# Tuning a nanobody against a Mycobacteriales toxin

The starting design is a 123-residue nanobody modelled against a toxin from Mycobacteriales, whose sequence here may be just one domain.

Target: MAKASNSISLDMGVDEAWAAASDLARFDEWLVLHDGWRGDVPEALSEKLKVTSVVSVKGVRVRFDWVIDRYRPPTEIRLSGSGKGGIKAKLDLTIAQSGEGSSVTLGIDLGGLPLIGPAGKAAAKAVEGDLSVSLENFGRYSLRSSDRMVAGRE

Starting nanobody: QVQLQESGGGLVQPGGSLRLSCAASGDFSNVWNVGWYRQAPGHQRELVAVKDRDGNTEYTESVKGRFTISRDNARKMVYLQMNSLKPEDTAVYYCNANILEWYGDYAEFYDYWGQGTQVTVSS

This is the structural model for those sequences.
Amino acid sequence: MAKASNSISLDMGVDEAWAAASDLARFDEWLVLHDGWRGDVPEALSEKLKVTSVVSVKGVRVRFDWVIDRYRPPTEIRLSGSGKGGIKAKLDLTIAQSGEGSSVTLGIDLGGLPLIGPAGKAAAKAVEGDLSVSLENFGRYSLRSSDRMVAGRE
Amino acid sequence: QVQLQESGGGLVQPGGSLRLSCAASGDFSNVWNVGWYRQAPGHQRELVAVKDRDGNTEYTESVKGRFTISRDNARKMVYLQMNSLKPEDTAVYYCNANILEWYGDYAEFYDYWGQGTQVTVSS
């Protein structure tokens, strides 16, 4: 079992942070574990929507079929994924008000038969590091996304 | 495809020993991990021991020091040596293998299970 969670504080409001974080098509700009979508990624998201991606941890690339099993804009999206051989994942992104800004929390839970025992411990450590880097990337990515929104209004 | 077949189960007195064997057939290259699981009546299947591709092992706490998982790659065999057996070790024991296969630039896991072998430790 590999489980990691971390948070970053942002100077933008919840709605702006949500717009950046929930744009699945742009996960490759910040989320280190994400190694591309396979097939269509809809613009409109909802519970029970299905998407397929490749997840990369320590150079091992594994295909996951995801279902959005919790969708509460602008504060929460959760994906539950499964792959062959009994591998499973959950990805949970939540956004909360924090002072005049927001706090974004990203959690990942990897499990199943391939992660039983020592492999699971090694994966947890790698995911924890990747998750921390991803949130640092998100800080920079969210600023670029916010600037693009202001320009696009004009 | 991989097929797994356990053997070596049976009836034993408390304090006794058994060695379970698991014979693999088919494409047994690229093993990710191998393991032994057990299931007693009315209980969920639980991990007993696992050994990864680097040789690292993990055991459930109740069997540490008493059970040893080992592997013979040349013969495609996985073993569980069970010493100091207790009545609570009574269960059906299953061999499991998880195989990593590469398809271009990504990998997929495949899990395989044996049919199980009964271990009964008389009280």

Residues are numbered sequentially along each chain, not by an antibody scheme. The nanobody's CDR3 lies along the target's R61, R63, K84 and G85, making backbone hydrogen bonds to R61 and G85. CDR1, CDR2 and nearby framework residues gather around a largely nonpolar target stretch from L113 to A119, and binder E58 forms a salt bridge with target K121.

All structures and outcomes here come from computational prediction of the interface, not from measurement. Every mutation is in the nanobody, and each mutant is built on the running best and compared with it.

## D111Q

D111, in CDR3, rests against the target's G85 and L113. Bearing D111Q, the binder is predicted to bind more strongly, and this mutant becomes the running best.

Q111 hydrogen bonds to the G85 backbone, while binder N98 lets go of G85 and P114. A neutral amide probably suits this spot better than a negative charge beside a leucine and backbone carbonyls.

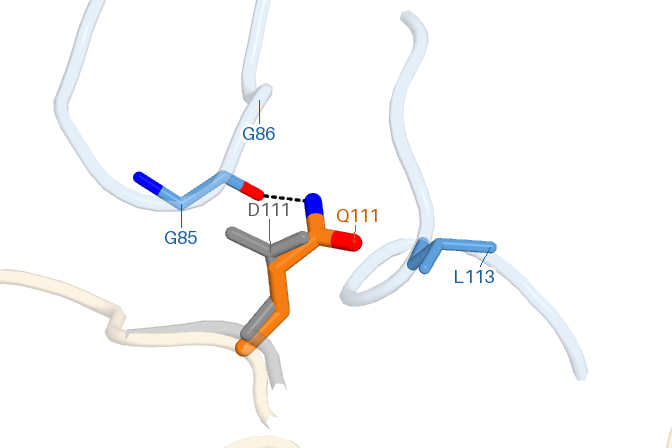
D111Q near the target's G85, G86 and L113, with the old side chain in gray, the new one in orange and target residues in blue. In every panel, a dashed line is a polar contact in that particular model; a bond that most other predictions lack is treated as absent in the text.

## F109W

F109, in CDR3, sits among the target's V62, I87 and P114 and makes a backbone hydrogen bond with G85. Compared with the running best, F109W is predicted to reduce affinity, so F109 stays.

Tryptophan keeps those contacts and adds a backbone bond with K84, but binder W32 loses target A119. The larger ring may crowd a hydrophobic site that phenylalanine already fills.

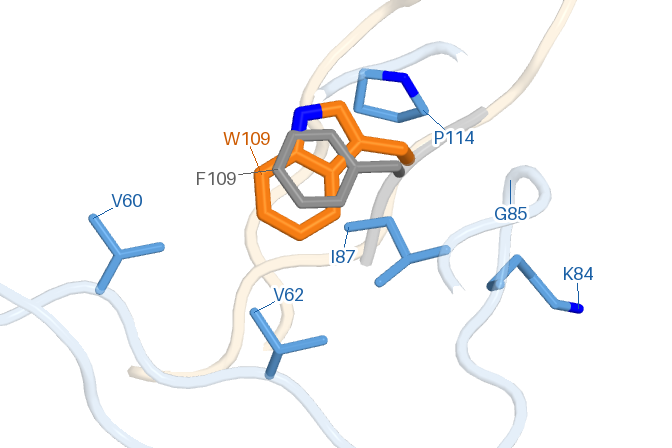
F109W among the target's V60, V62, K84, G85, I87 and P114.

## F109V and Y110W

This mutant changes both F109 and its neighbor Y110, which leans on target K84. Our calculations indicate that the pair strongly disfavors complex formation, and neither is kept.

W110 still touches K84. V109 holds on to G85, I87 and P114 but no longer reaches V62. An underfilled site is plausible, though the tryptophan could share the blame.

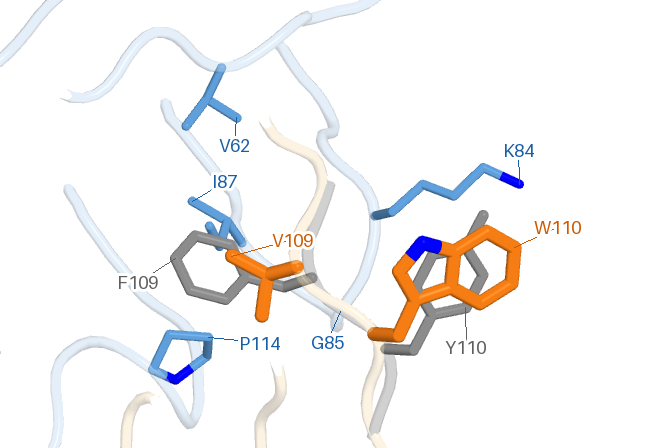
F109V and Y110W with the target's V62, K84, G85, I87 and P114.

## W32K and Y110E

W32, in CDR1, covers the target's V60, P114 and A119 and hydrogen bonds to the P114 backbone, while Y110 touches K84. With W32K and Y110E, the binder is expected to bind far less strongly, and both are dropped.

The model cannot place this mutant reliably, so its contacts are unknown. Trading a broad ring for a charge on a nonpolar patch could be costly, but the two effects cannot be separated.

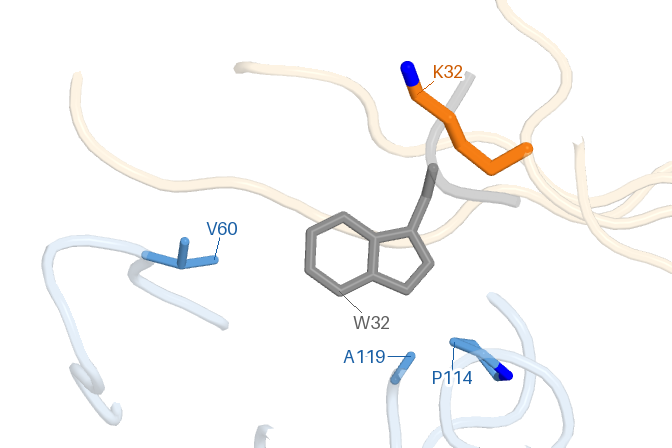
W32K beside the target's V60, P114 and A119.

## V50L

V50, in CDR2, touches target I116. Relative to the running best, V50L is predicted to lower affinity, so valine remains.

Leucine also reaches I116, but binder L47 loses that residue and binder E58 loses P118. The longer side chain seems to push its neighbors off the target loop.

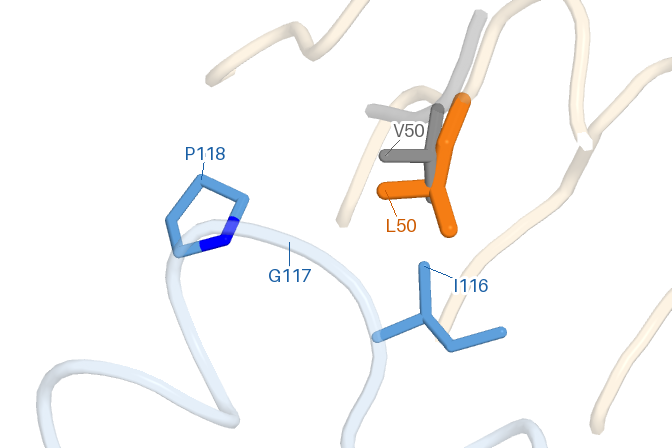
V50L with the target's I116, G117 and P118.

## N56S

N56, also in CDR2, lies against target P118. Our calculations indicate that N56S is roughly neutral toward complex formation, and the running best is unchanged.

Serine still touches P118, now joined by binder D52. The asparagine amide apparently supplies nothing essential.

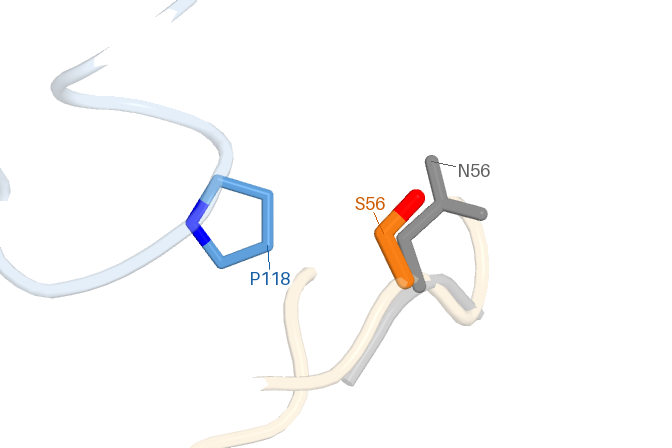
N56S next to the target's P118.

## N56Y

Here tyrosine replaces the same asparagine on target P118. Carrying N56Y, the binder is predicted to bind far less strongly, so N56 stays.

Y56 keeps the P118 contact, while across the interface binder F109 loses target V62. The bulky ring may shift how the nanobody sits, though the contacts do little to explain so large a drop.

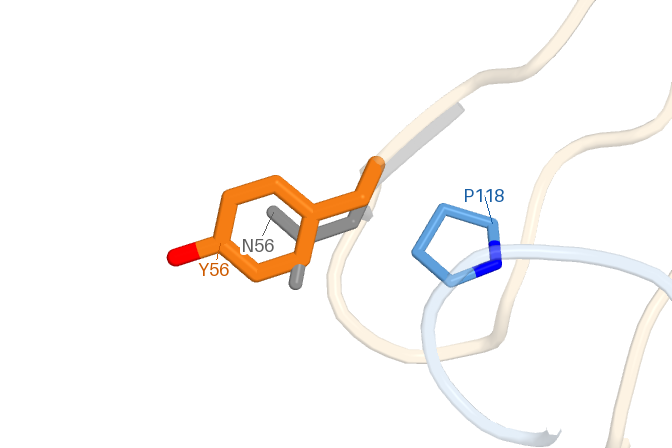
N56Y next to the target's P118.

## Q111A

The side chain of Q111 meets the target through a hydrogen bond to the G85 backbone. Against the running best, Q111A is predicted to preserve affinity, and it is not adopted.

Alanine only grazes G85 and L113, yet does about as well. This suggests that the earlier gain owes more to removing aspartate than to glutamine's hydrogen bond.

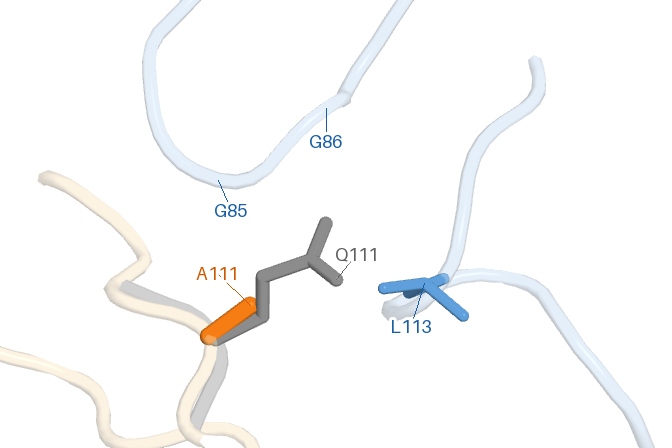
Q111A near the target's G85, G86 and L113.

## E108D and Q111V

E108, in CDR3, forms a salt bridge with target K84, and Q111 bonds to G85. Our calculations find E108D with Q111V about neutral for complex formation, so the running best stands.

The shorter D108 touches K84 without the salt bridge, and V111 rests on G85. Elsewhere, binder Y106 gains a hydrogen bond to R63 and binder Y37 reaches I116. Either the lost bonds matter little or the new contacts offset them.

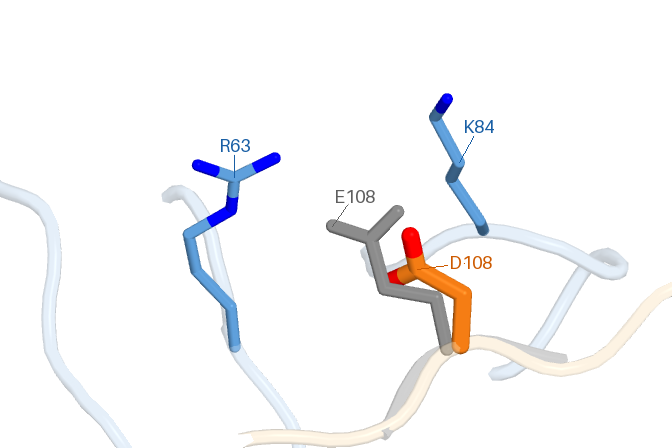
E108D with the target's R63 and K84.

## N96R and N98T

In CDR3, N96 only brushes target L113, and N98 brushes L113 and P114. Bearing N96R and N98T, the binder binds more strongly in the model, and this mutant becomes the running best.

R96 lies against L113, while T98 has no lasting target contact. Binder Q111 settles onto G85 and L113, though binder Y37 and W113 lose L113 and W32 loses A119. Arginine's long chain may cover the leucine better, but neither mutation can be credited alone.

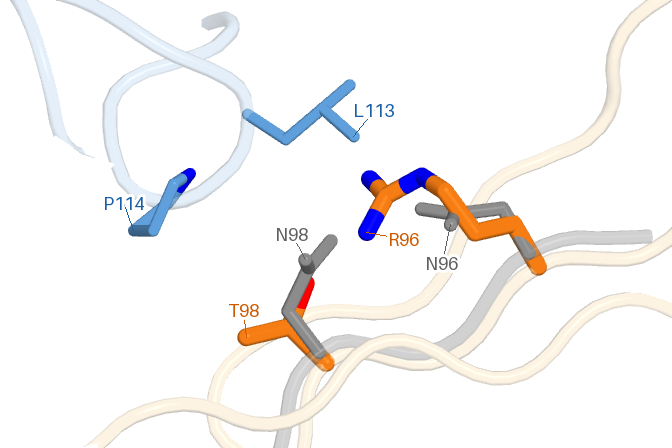
N96R and N98T beside the target's L113 and P114.

## N56L

N56 still rests on target P118. Compared with the running best, N56L is expected to leave affinity about the same, and it is not carried forward.

Leucine touches P118 too, and binder N33 gains a hydrogen bond to the L113 backbone. With serine and leucine tolerated but tyrosine costly, size seems to matter more than polarity here.

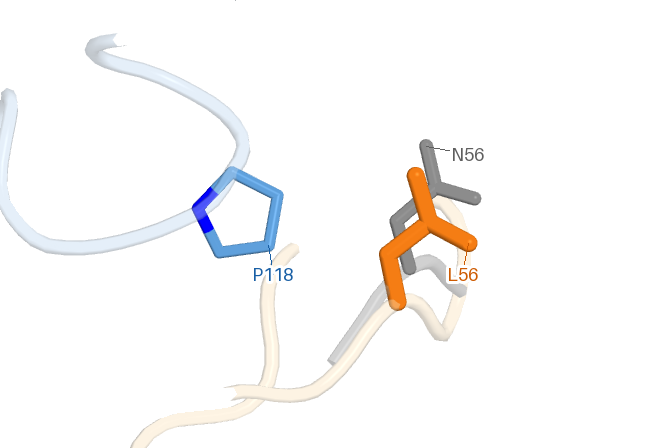
N56L next to the target's P118.

## V50Y

V50's target partner is again I116. Our calculations indicate that V50Y strongly disfavors the complex, so valine is retained.

Tyrosine spreads over I116, G117 and P118 and hydrogen bonds to the G117 backbone. However, binder L47 loses I116, E58 loses G117 and W32 loses V60. As with leucine, extra bulk appears to win contacts at its neighbors' expense.

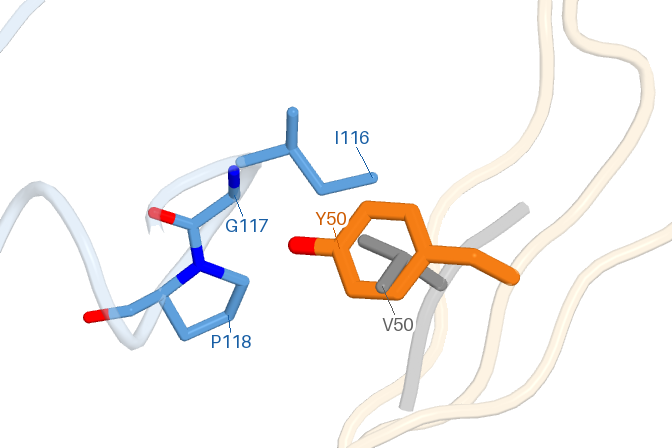
V50Y with the target's I116, G117 and P118.

## A107G

A107, in CDR3, makes a backbone hydrogen bond with target R61. With A107G, the binder is predicted to bind more strongly, giving a new running best.

Glycine keeps that bond, and binder D105 adds a backbone hydrogen bond to R61. Removing the methyl group may let the loop bend into a closer fit along the target strand.

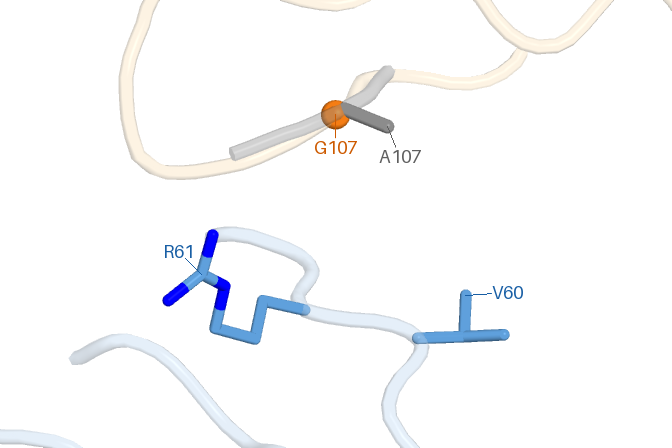
A107G alongside the target's V60 and R61.

## T98L

In the current running best, T98 touches target P114. Measured against that design in the model, T98L is predicted to reduce affinity, so threonine stays.

Leucine reaches both L113 and P114, but binder Q111 loses its hydrogen bond and packing with G85. Since alanine is tolerated at 111, the cost may reflect wider crowding of CDR3 more than that lost bond.

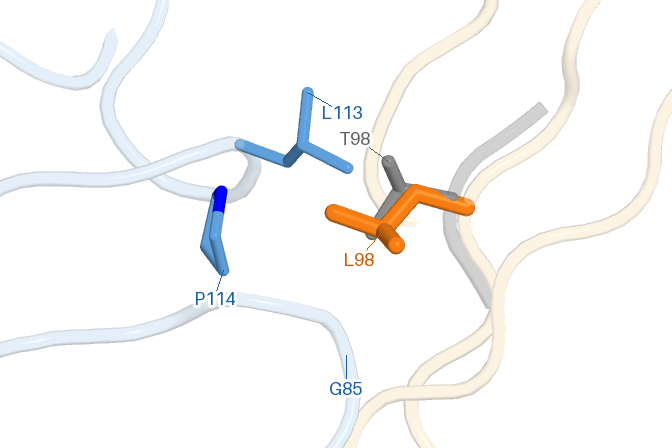
T98L with the target's G85, L113 and P114.

## Y110F

Y110 leans on target K84. Our calculations indicate that Y110F makes little difference to complex formation, and tyrosine is kept.

Phenylalanine makes only glancing contact with K84 and G85, so neither the hydroxyl nor close packing on K84 looks important.

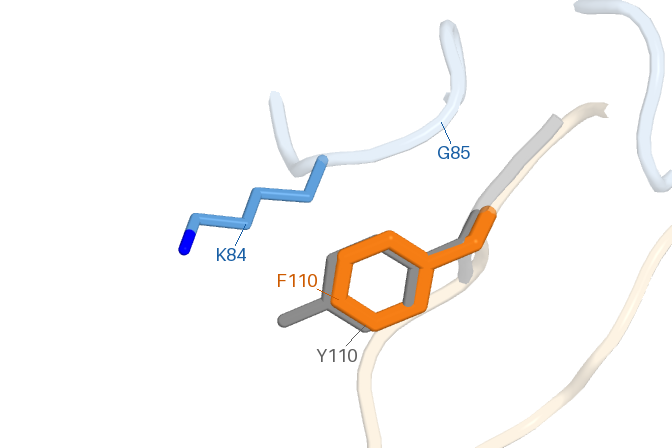
Y110F near the target's K84 and G85.

## R96W

R96 lies against target L113. Bearing R96W, the binder is predicted to bind more strongly, and this mutant becomes the running best.

Tryptophan spans L113 and I116. Binder N33 gains a hydrogen bond to the P114 backbone, while T98 loses P114. A broad aromatic ring likely suits these nonpolar side chains better than a charged one does.

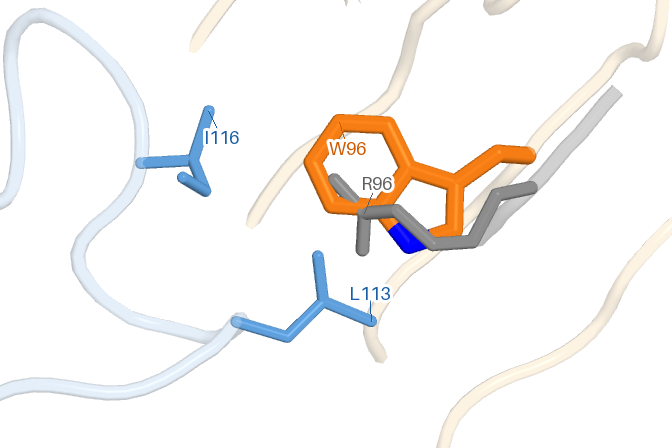
R96W against the target's L113 and I116.

## The final design

The best design overall carries N96W, N98T, A107G and D111Q. It is predicted to bind far more strongly than the start, with a confidently modelled interface.

Final nanobody: QVQLQESGGGLVQPGGSLRLSCAASGDFSNVWNVGWYRQAPGHQRELVAVKDRDGNTEYTESVKGRFTISRDNARKMVYLQMNSLKPEDTAVYYCWATILEWYGDYGEFYQYWGQGTQVTVSS

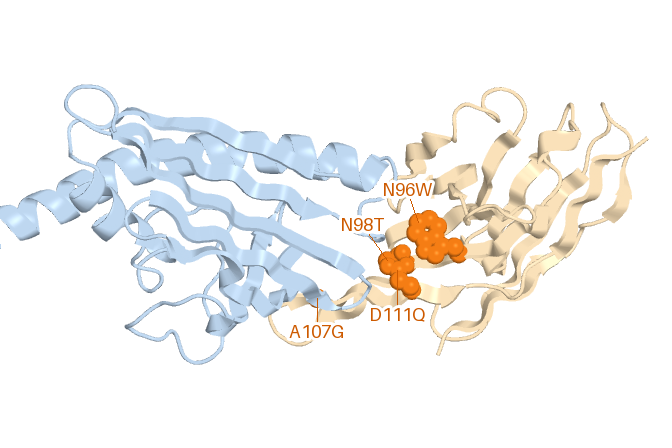
The final complex, with the target in pale blue, the binder in pale orange and side chains that differ from the start as orange spheres.

## What this target wants from a binder

The predictions favor aromatic cover for the target's nonpolar surface. Binder W96 spans L113 and I116, and F109 fits among V62, I87 and P114, where phenylalanine is the best residue tried. W32 covers V60, P114 and A119, though it is never mutated alone.

They also favor a CDR3 that lies close to the target backbone, with glycine at 107 bonding to R61 and F109 bonding to G85. Acidic binder residues meet basic target ones in the final model: E58 with K121, D105 with R38 and E108 with R63. The individual worth of these salt bridges is untested.

Position 111 does best uncharged, 110 accepts tyrosine or phenylalanine, and 56 takes small or medium side chains. The predictions argue against aspartate at 111, tyrosine at 56, tryptophan at 109, and enlarging V50 or T98. In these models, a side chain that touches more of the target can still be a loss if it unsettles its neighbors.